# Mutating a minibinder against a Fusibacter B3/B4 domain protein

The target is a B3/B4 tRNA-binding domain-containing protein from Fusibacter.

Target sequence: MVDIKIDSELKSKLPEVRLGILLYEVSVAESSEALQAEMTAIFQDFKGRVAASEISKLPNVLKARAGYRALGKDPTKYRVSSEKLMRRIARGEGVDRINNIVDLSNLISVVSMNSIGTYDYDQILGPVLFTSGKASETYLNIGGQEMNLENLPILKDAHKPFGSTTADSRATAVNEATQRILMNIISFDAEDPLEAHLNYAEQLLNKYGAGKPIEKKIVA

Starting binder: MAEIVFELLDQRSKFSEKELKEVIKKATAENKKTDDPDEKDKLNYIIELAKFRLKIKKVEKQR

Co-folded model of the target and the binder:
């Protein structure tokens, strides 16, 4: 159902990279008190366990940074989104609460220690390719900033780049009108328990997103 | 519950084969006792993570 592939040139540079893919019908809504409480509890547990100075030493962060370096992208300037979230939590800065689907993506990203992109699937046009950005490729990120995609791991459809492992574009952002999401858990480590992360993500989408499964797979 | 998940994901955390088998045993037993589907889901995730760590340890031992 979802036509998504990893570019062969990218795979040659990152032979361990895999994508965990969920296609789900959802009901986007304000996050419930139960979801907000669970996020608060989990983020406090993370903060108590991992000091900010230790984030770069976490195995999943080391692997993601090595992946960026293999592509020629400086991981200290273009951090993976999961590292950015973990650093905010460790510093006590918190994580913005947006809606149930975005909040779930952030929760799952912190728990799995992997970057997650979650997209409005109806804004994705044709086959999806996970590839390295080319020189001069850019998009506006969700915050409205123009982002240089050169050498960055990105997702493209038939018409446009729409997501990356650092920050996603506005073009496929989840909003109150979104009915179907594509969730992409990016693993830079062949030994990462990606199936377990997908099963956990499904449980949370069912519980908090009124989720109805359409497809689940791993692309390698 | 969340703390054990982070420990199982952090490969710097040292778990012996015996400790991982014990985590699996306890989580499996607790899964059978609870009727709360949310608790079952959390316990299943813990079991999956512990089994994964155990699999990695067995491969490393064989080398």

Every structure and change in binding described here is a computer prediction, with no measurement behind it.

1. What does reversing a charge with E48K do? E48, in the binder's third helix, rests against target A196 and N199 and hydrogen bonds to the latter. The variant ranks lower than the parent sequence, which stays in place. The model cannot settle on a bound position, perhaps because lysine cannot accept a hydrogen bond from the asparagine as glutamate can.

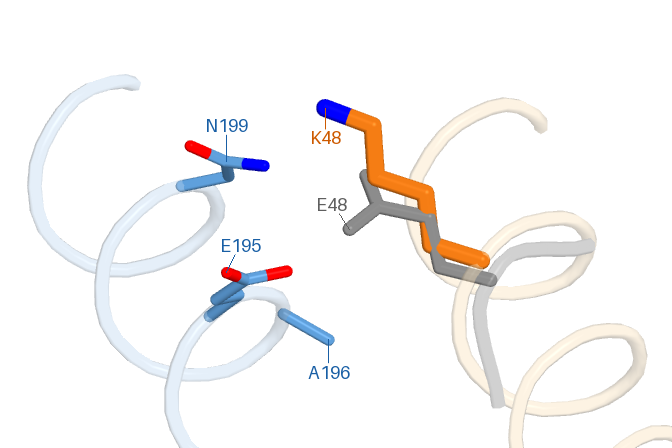
E48K beside target E195, A196 and N199, with the old side chain in gray, the new one in orange and target residues in blue. In every panel, a dashed line is a polar contact in that particular model; the text goes by what most predictions agree on, which may be fewer bonds.

2. How does I56V fare? Binder I56, farther along that helix, leans on target E191. The ranking is essentially unchanged, and the mutation is not kept. The shorter valine makes no consistent contact with the target, suggesting that this touch contributes little.

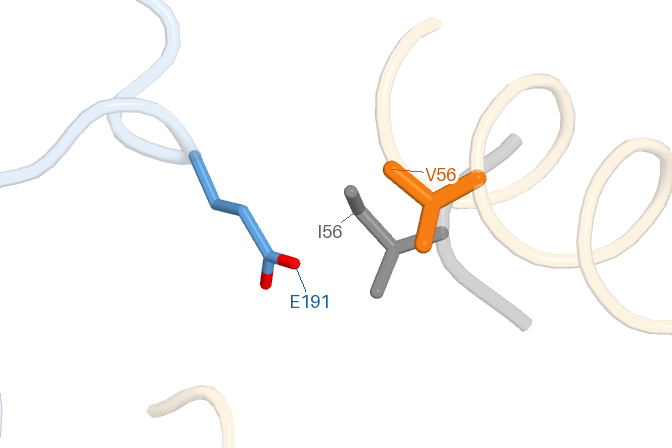
I56V next to target E191.

3. What happens with F6K+F52M? F6, in the binder's first helix, nestles among target I42, D45, F46, R49, V110, V111 and M113, while F52, in the third, lies against target E191, D192 and P193. The pair ranks far lower and is dropped. No reliable complex emerges. Trading rings for flexible chains, and putting a charge in a largely greasy pocket, could both hurt, but their effects cannot be separated here.

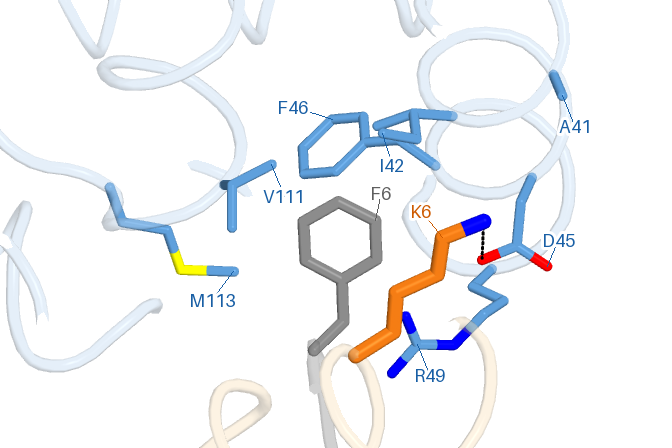
F6K among target I42, D45, F46, R49, V111 and M113.

4. What is the effect of L9E? L9 sits in the binder's first helix, against target S112. Glutamate is expected to reduce affinity sharply, so leucine stays. The binder's placement becomes uncertain, possibly because a negative charge is costly to bury so close to the target's surface.

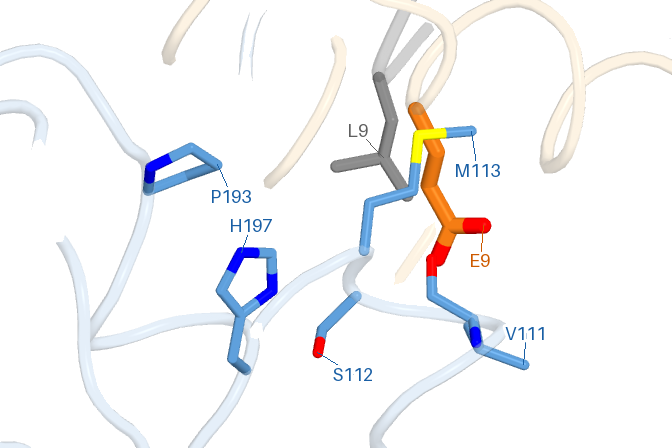
L9E, overlaid on the parent sequence's pose, near target V111, S112 and M113.

5. How does the binder respond to S13Y? S13, in the loop after the first helix, hydrogen bonds to target R49. The variant ranks level with the parent sequence and is set aside. Tyrosine only grazes R49, and binder A2 loses its contact with target D45, so neither original interaction seems essential.

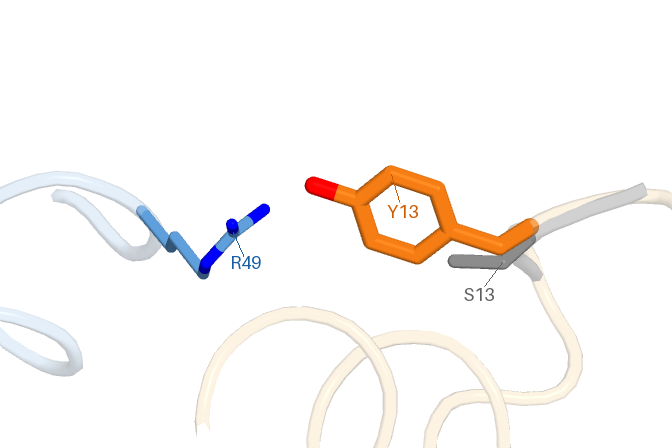
S13Y beside target R49.

6. What does a larger ring, Y45W, do in the third helix? Binder Y45 fits against target V111, A196 and Y200 and hydrogen bonds to H197. Tryptophan ranks lower and is not adopted. With no dependable pose to inspect, a reasonable guess is that the site suits tyrosine's size and the reach of its hydroxyl.

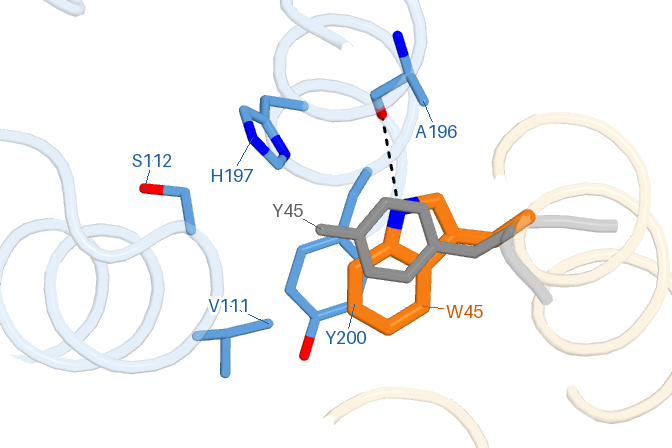
Y45W among target V111, A196, H197 and Y200.

7. What comes of D38S? D38, early in the binder's third helix, touches target K207 and forms a salt bridge with it. The mutation is expected to enhance affinity, and this variant becomes the parent sequence. Serine hydrogen bonds to the target's own E38. Elsewhere, binder Y45 gains packing with target H197, and binder R12 exchanges its salt bridge to target E54 for contact with K57. A small neutral hydroxyl may suit a spot flanked by both charges better than an acid, which could repel the glutamate.

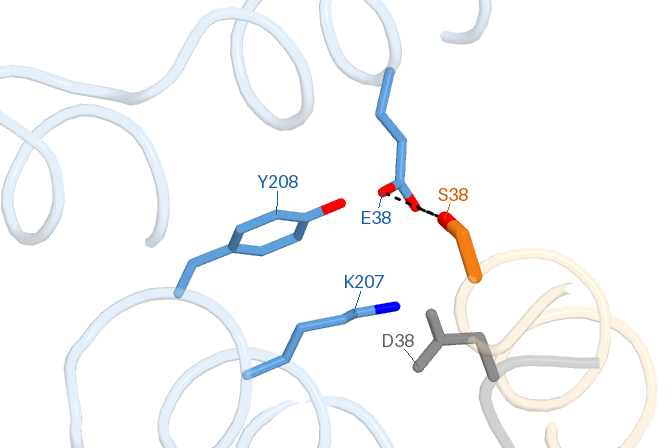
D38S with target E38, K207 and Y208.

8. How do Q11R+F52L work together? The binder's loop residue Q11 touches target P59, and F52 covers target E191, D192 and P193. Together they rank far lower, and the pair is discarded. Arginine keeps the P59 contact, forms a salt bridge with target D189, and hydrogen bonds to N60 and the E191 backbone. Leucine holds on to P193 alone. Its smaller footprint may outweigh the new bonds, though this trial cannot assign blame.

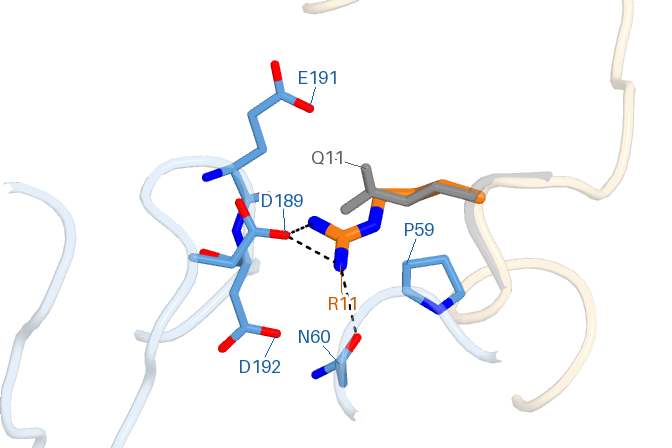
Q11R with target P59, N60, D189 and E191.

9. What about Q11R by itself? Binder Q11 again starts out against target P59. Predicted affinity hardly moves, so the parent sequence keeps its glutamine. Arginine touches target P59 and E191, hydrogen bonds to N60 and pairs with D189, while binder R12 regains its salt bridge to target E54. Exposed polar bonds may do little more than replace bonds to water. The result points to F52L as the likely problem in the previous trial.

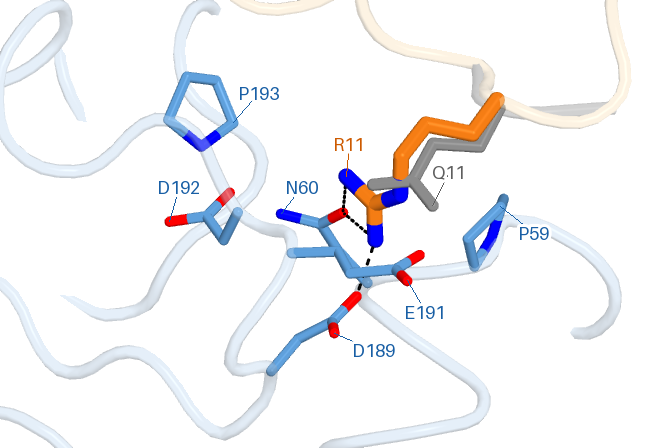
Q11R on its own, near target P59, N60, D189 and E191.

10. What does R12Y do next door? In the parent sequence, this binder loop arginine lies against target K57. Tyrosine ranks far lower and is rejected. It finds no lasting contact, and binder E3 now touches target R49 while sitting near the like-charged D45. Losing a flexible positive side chain near target E54 may be part of the cost.

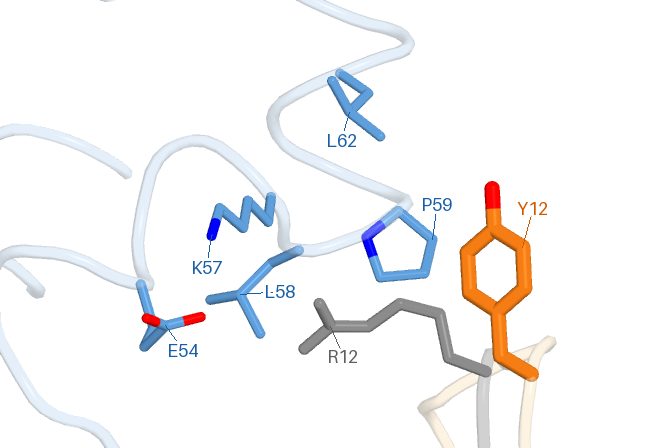
R12Y near target E54, K57, L58 and P59.

11. How does F52I compare with the parent sequence? The binder's F52 ring spans target E191, D192 and P193. A large drop in affinity is predicted, and phenylalanine stays. Isoleucine touches P193 and A196 but leaves E191 and D192, and binder Q11 slips off target P59. Together with the leucine variant, this suggests that the patch needs a broad, flat ring and that greasiness alone is not enough.

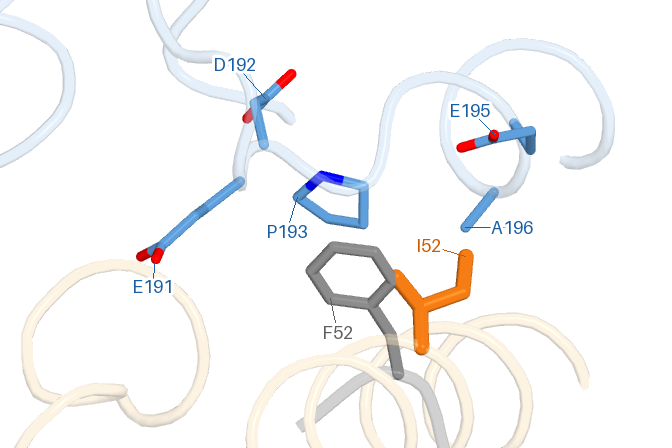
F52I beside target E191, D192, P193 and A196.

12. What happens with L9N? Binder L9 still rests on target S112. Asparagine ranks higher and enters the parent sequence, joining D38S. It hydrogen bonds to the backbone of target V111, and binder R12 picks up contact with target P59. A short, neutral amide can donate a hydrogen bond, which neither leucine nor charged glutamate can do, and that may explain why the two polar replacements fare so differently.

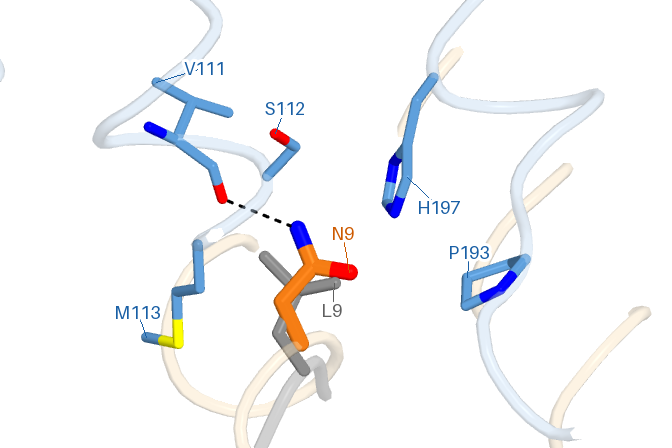
L9N with target V111, S112 and M113.

13. What is the result of F6T+L49A? Binder F6 occupies the pocket formed by target I42, D45, F46, R49, V110 and V111, and binder L49, in the third helix, touches target P193. This combination is expected to reduce affinity greatly and is left behind. The model finds no convincing arrangement. Both mutations remove nonpolar bulk and probably leave gaps, but the share of each is unknown.

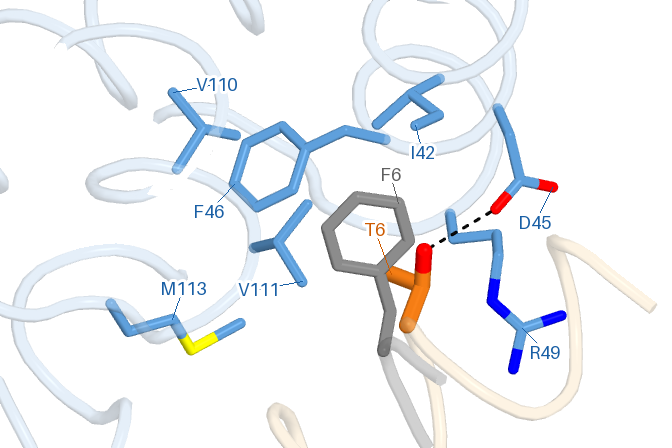
F6T among target I42, D45, F46, R49, V110 and V111.

14. Where does F6K+Q11E land? Binder F6 sits in that same pocket, and Q11 lies on target P59. The variant ranks far below the parent sequence and is not kept. Its binding position is again unresolved. Lysine may fit the pocket poorly, and glutamate may be repelled by target D189. Every variant lacking F6 has fallen steeply, although each also carries another mutation.

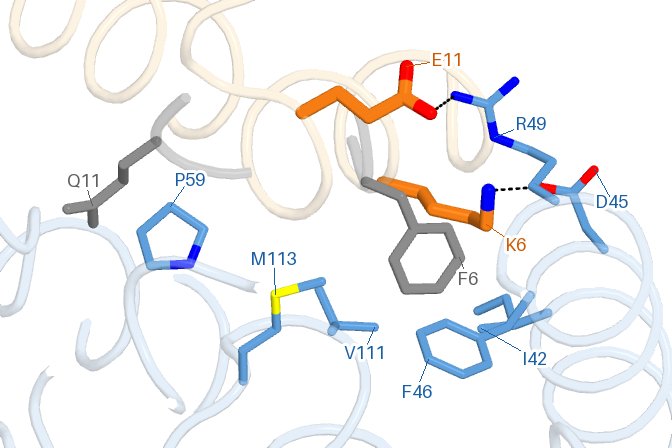
F6K+Q11E with target I42, D45, F46, R49 and P59.

15. How does R12F fare in the loop? Binder R12 now rests against target P59. Phenylalanine ranks far lower, so arginine remains. The ring touches target P59 and L62, binder D10 also reaches P59, and binder Q11 hydrogen bonds to target D189. These added contacts do not explain the drop. As with tyrosine, the missing charge or flexibility may matter more.

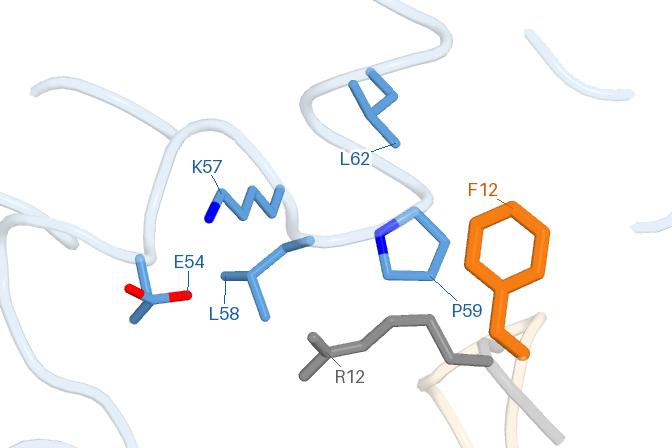
R12F near target E54, L58, P59 and L62.

16. What does S13I change? By now, S13 in the binder's loop has no regular partner on the target. The model expects much weaker binding, and serine is retained. No trustworthy pose results, and contacts offer no explanation. Since the bulkier tyrosine was tolerated in an earlier parent sequence, isoleucine's branching next to the backbone may be what strains the loop.

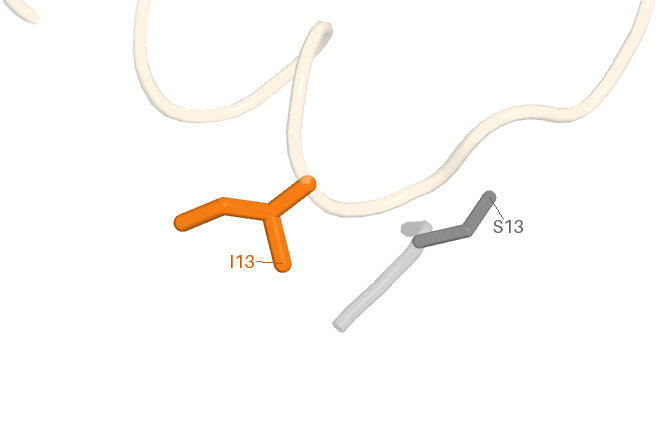
S13I overlaid on the parent sequence's pose, with no target residue close enough to draw.

17. What do M1S+Q11R do together? M1, at the binder's tip, has no stable contact with the target, and Q11 touches target P59. The pair ranks higher, and both mutations are kept. Serine just brushes target D45, while arginine retains P59, hydrogen bonds to N60 and forms a salt bridge with D189. Nearby, the backbone of binder A2 hydrogen bonds to target D45, binder D10 meets target M113, and binder R12 leaves P59 and hydrogen bonds to the backbone of target R49. The first helix and loop may be seated better. Q11R alone was neutral in an earlier parent sequence and M1S is untested alone, so neither can take the credit.

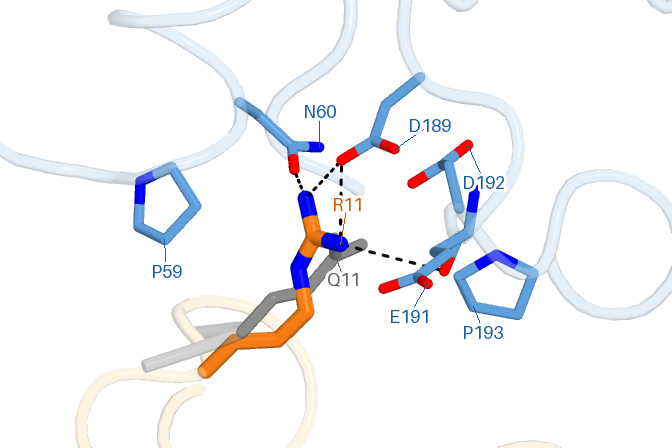
Q11R, from the M1S+Q11R variant, with target P59, N60 and D189.

The best design overall carries M1S+L9N+Q11R+D38S. It ranks far higher than the starting binder, and its interface is predicted with confidence.

Final binder: SAEIVFELNDRRSKFSEKELKEVIKKATAENKKTDDPSEKDKLNYIIELAKFRLKIKKVEKQR

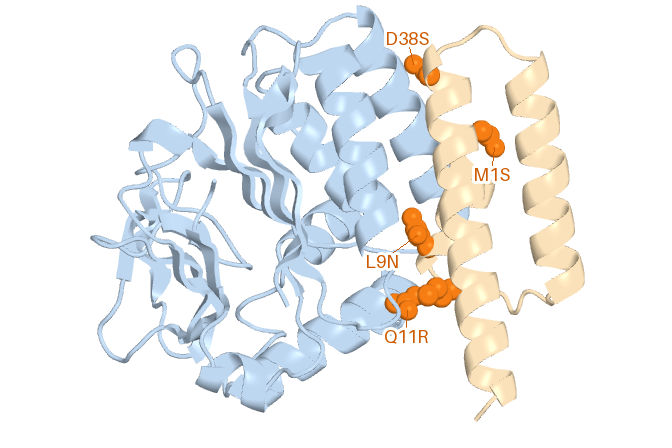
The final complex, with the target in pale blue, the binder in pale orange and the side chains that differ from the start as orange spheres.

For this target, the predictions favor aromatic anchors. Binder F52 covers target E191, D192 and P193, and Y45 lies against target V111, A196 and Y200 while hydrogen bonding to H197. F6 fills the pocket around target I42, F46 and V110, though its importance is inferred from paired mutations.

Around those anchors, the model prefers well-placed polar side chains: binder N9 for the target's V111 backbone, S38 between target E38 and K207, E48 for target N199, and R12 near target E54. Binder R11 reaches target N60 and D189 but shows a predicted gain only alongside S1, while position 56 tolerates a smaller side chain.

The predictions argue against giving up the ring at binder position 52 and, less certainly, at 6. They also disfavor glutamate at 9, aromatics at 12, isoleucine at 13, tryptophan at 45 and lysine at 48.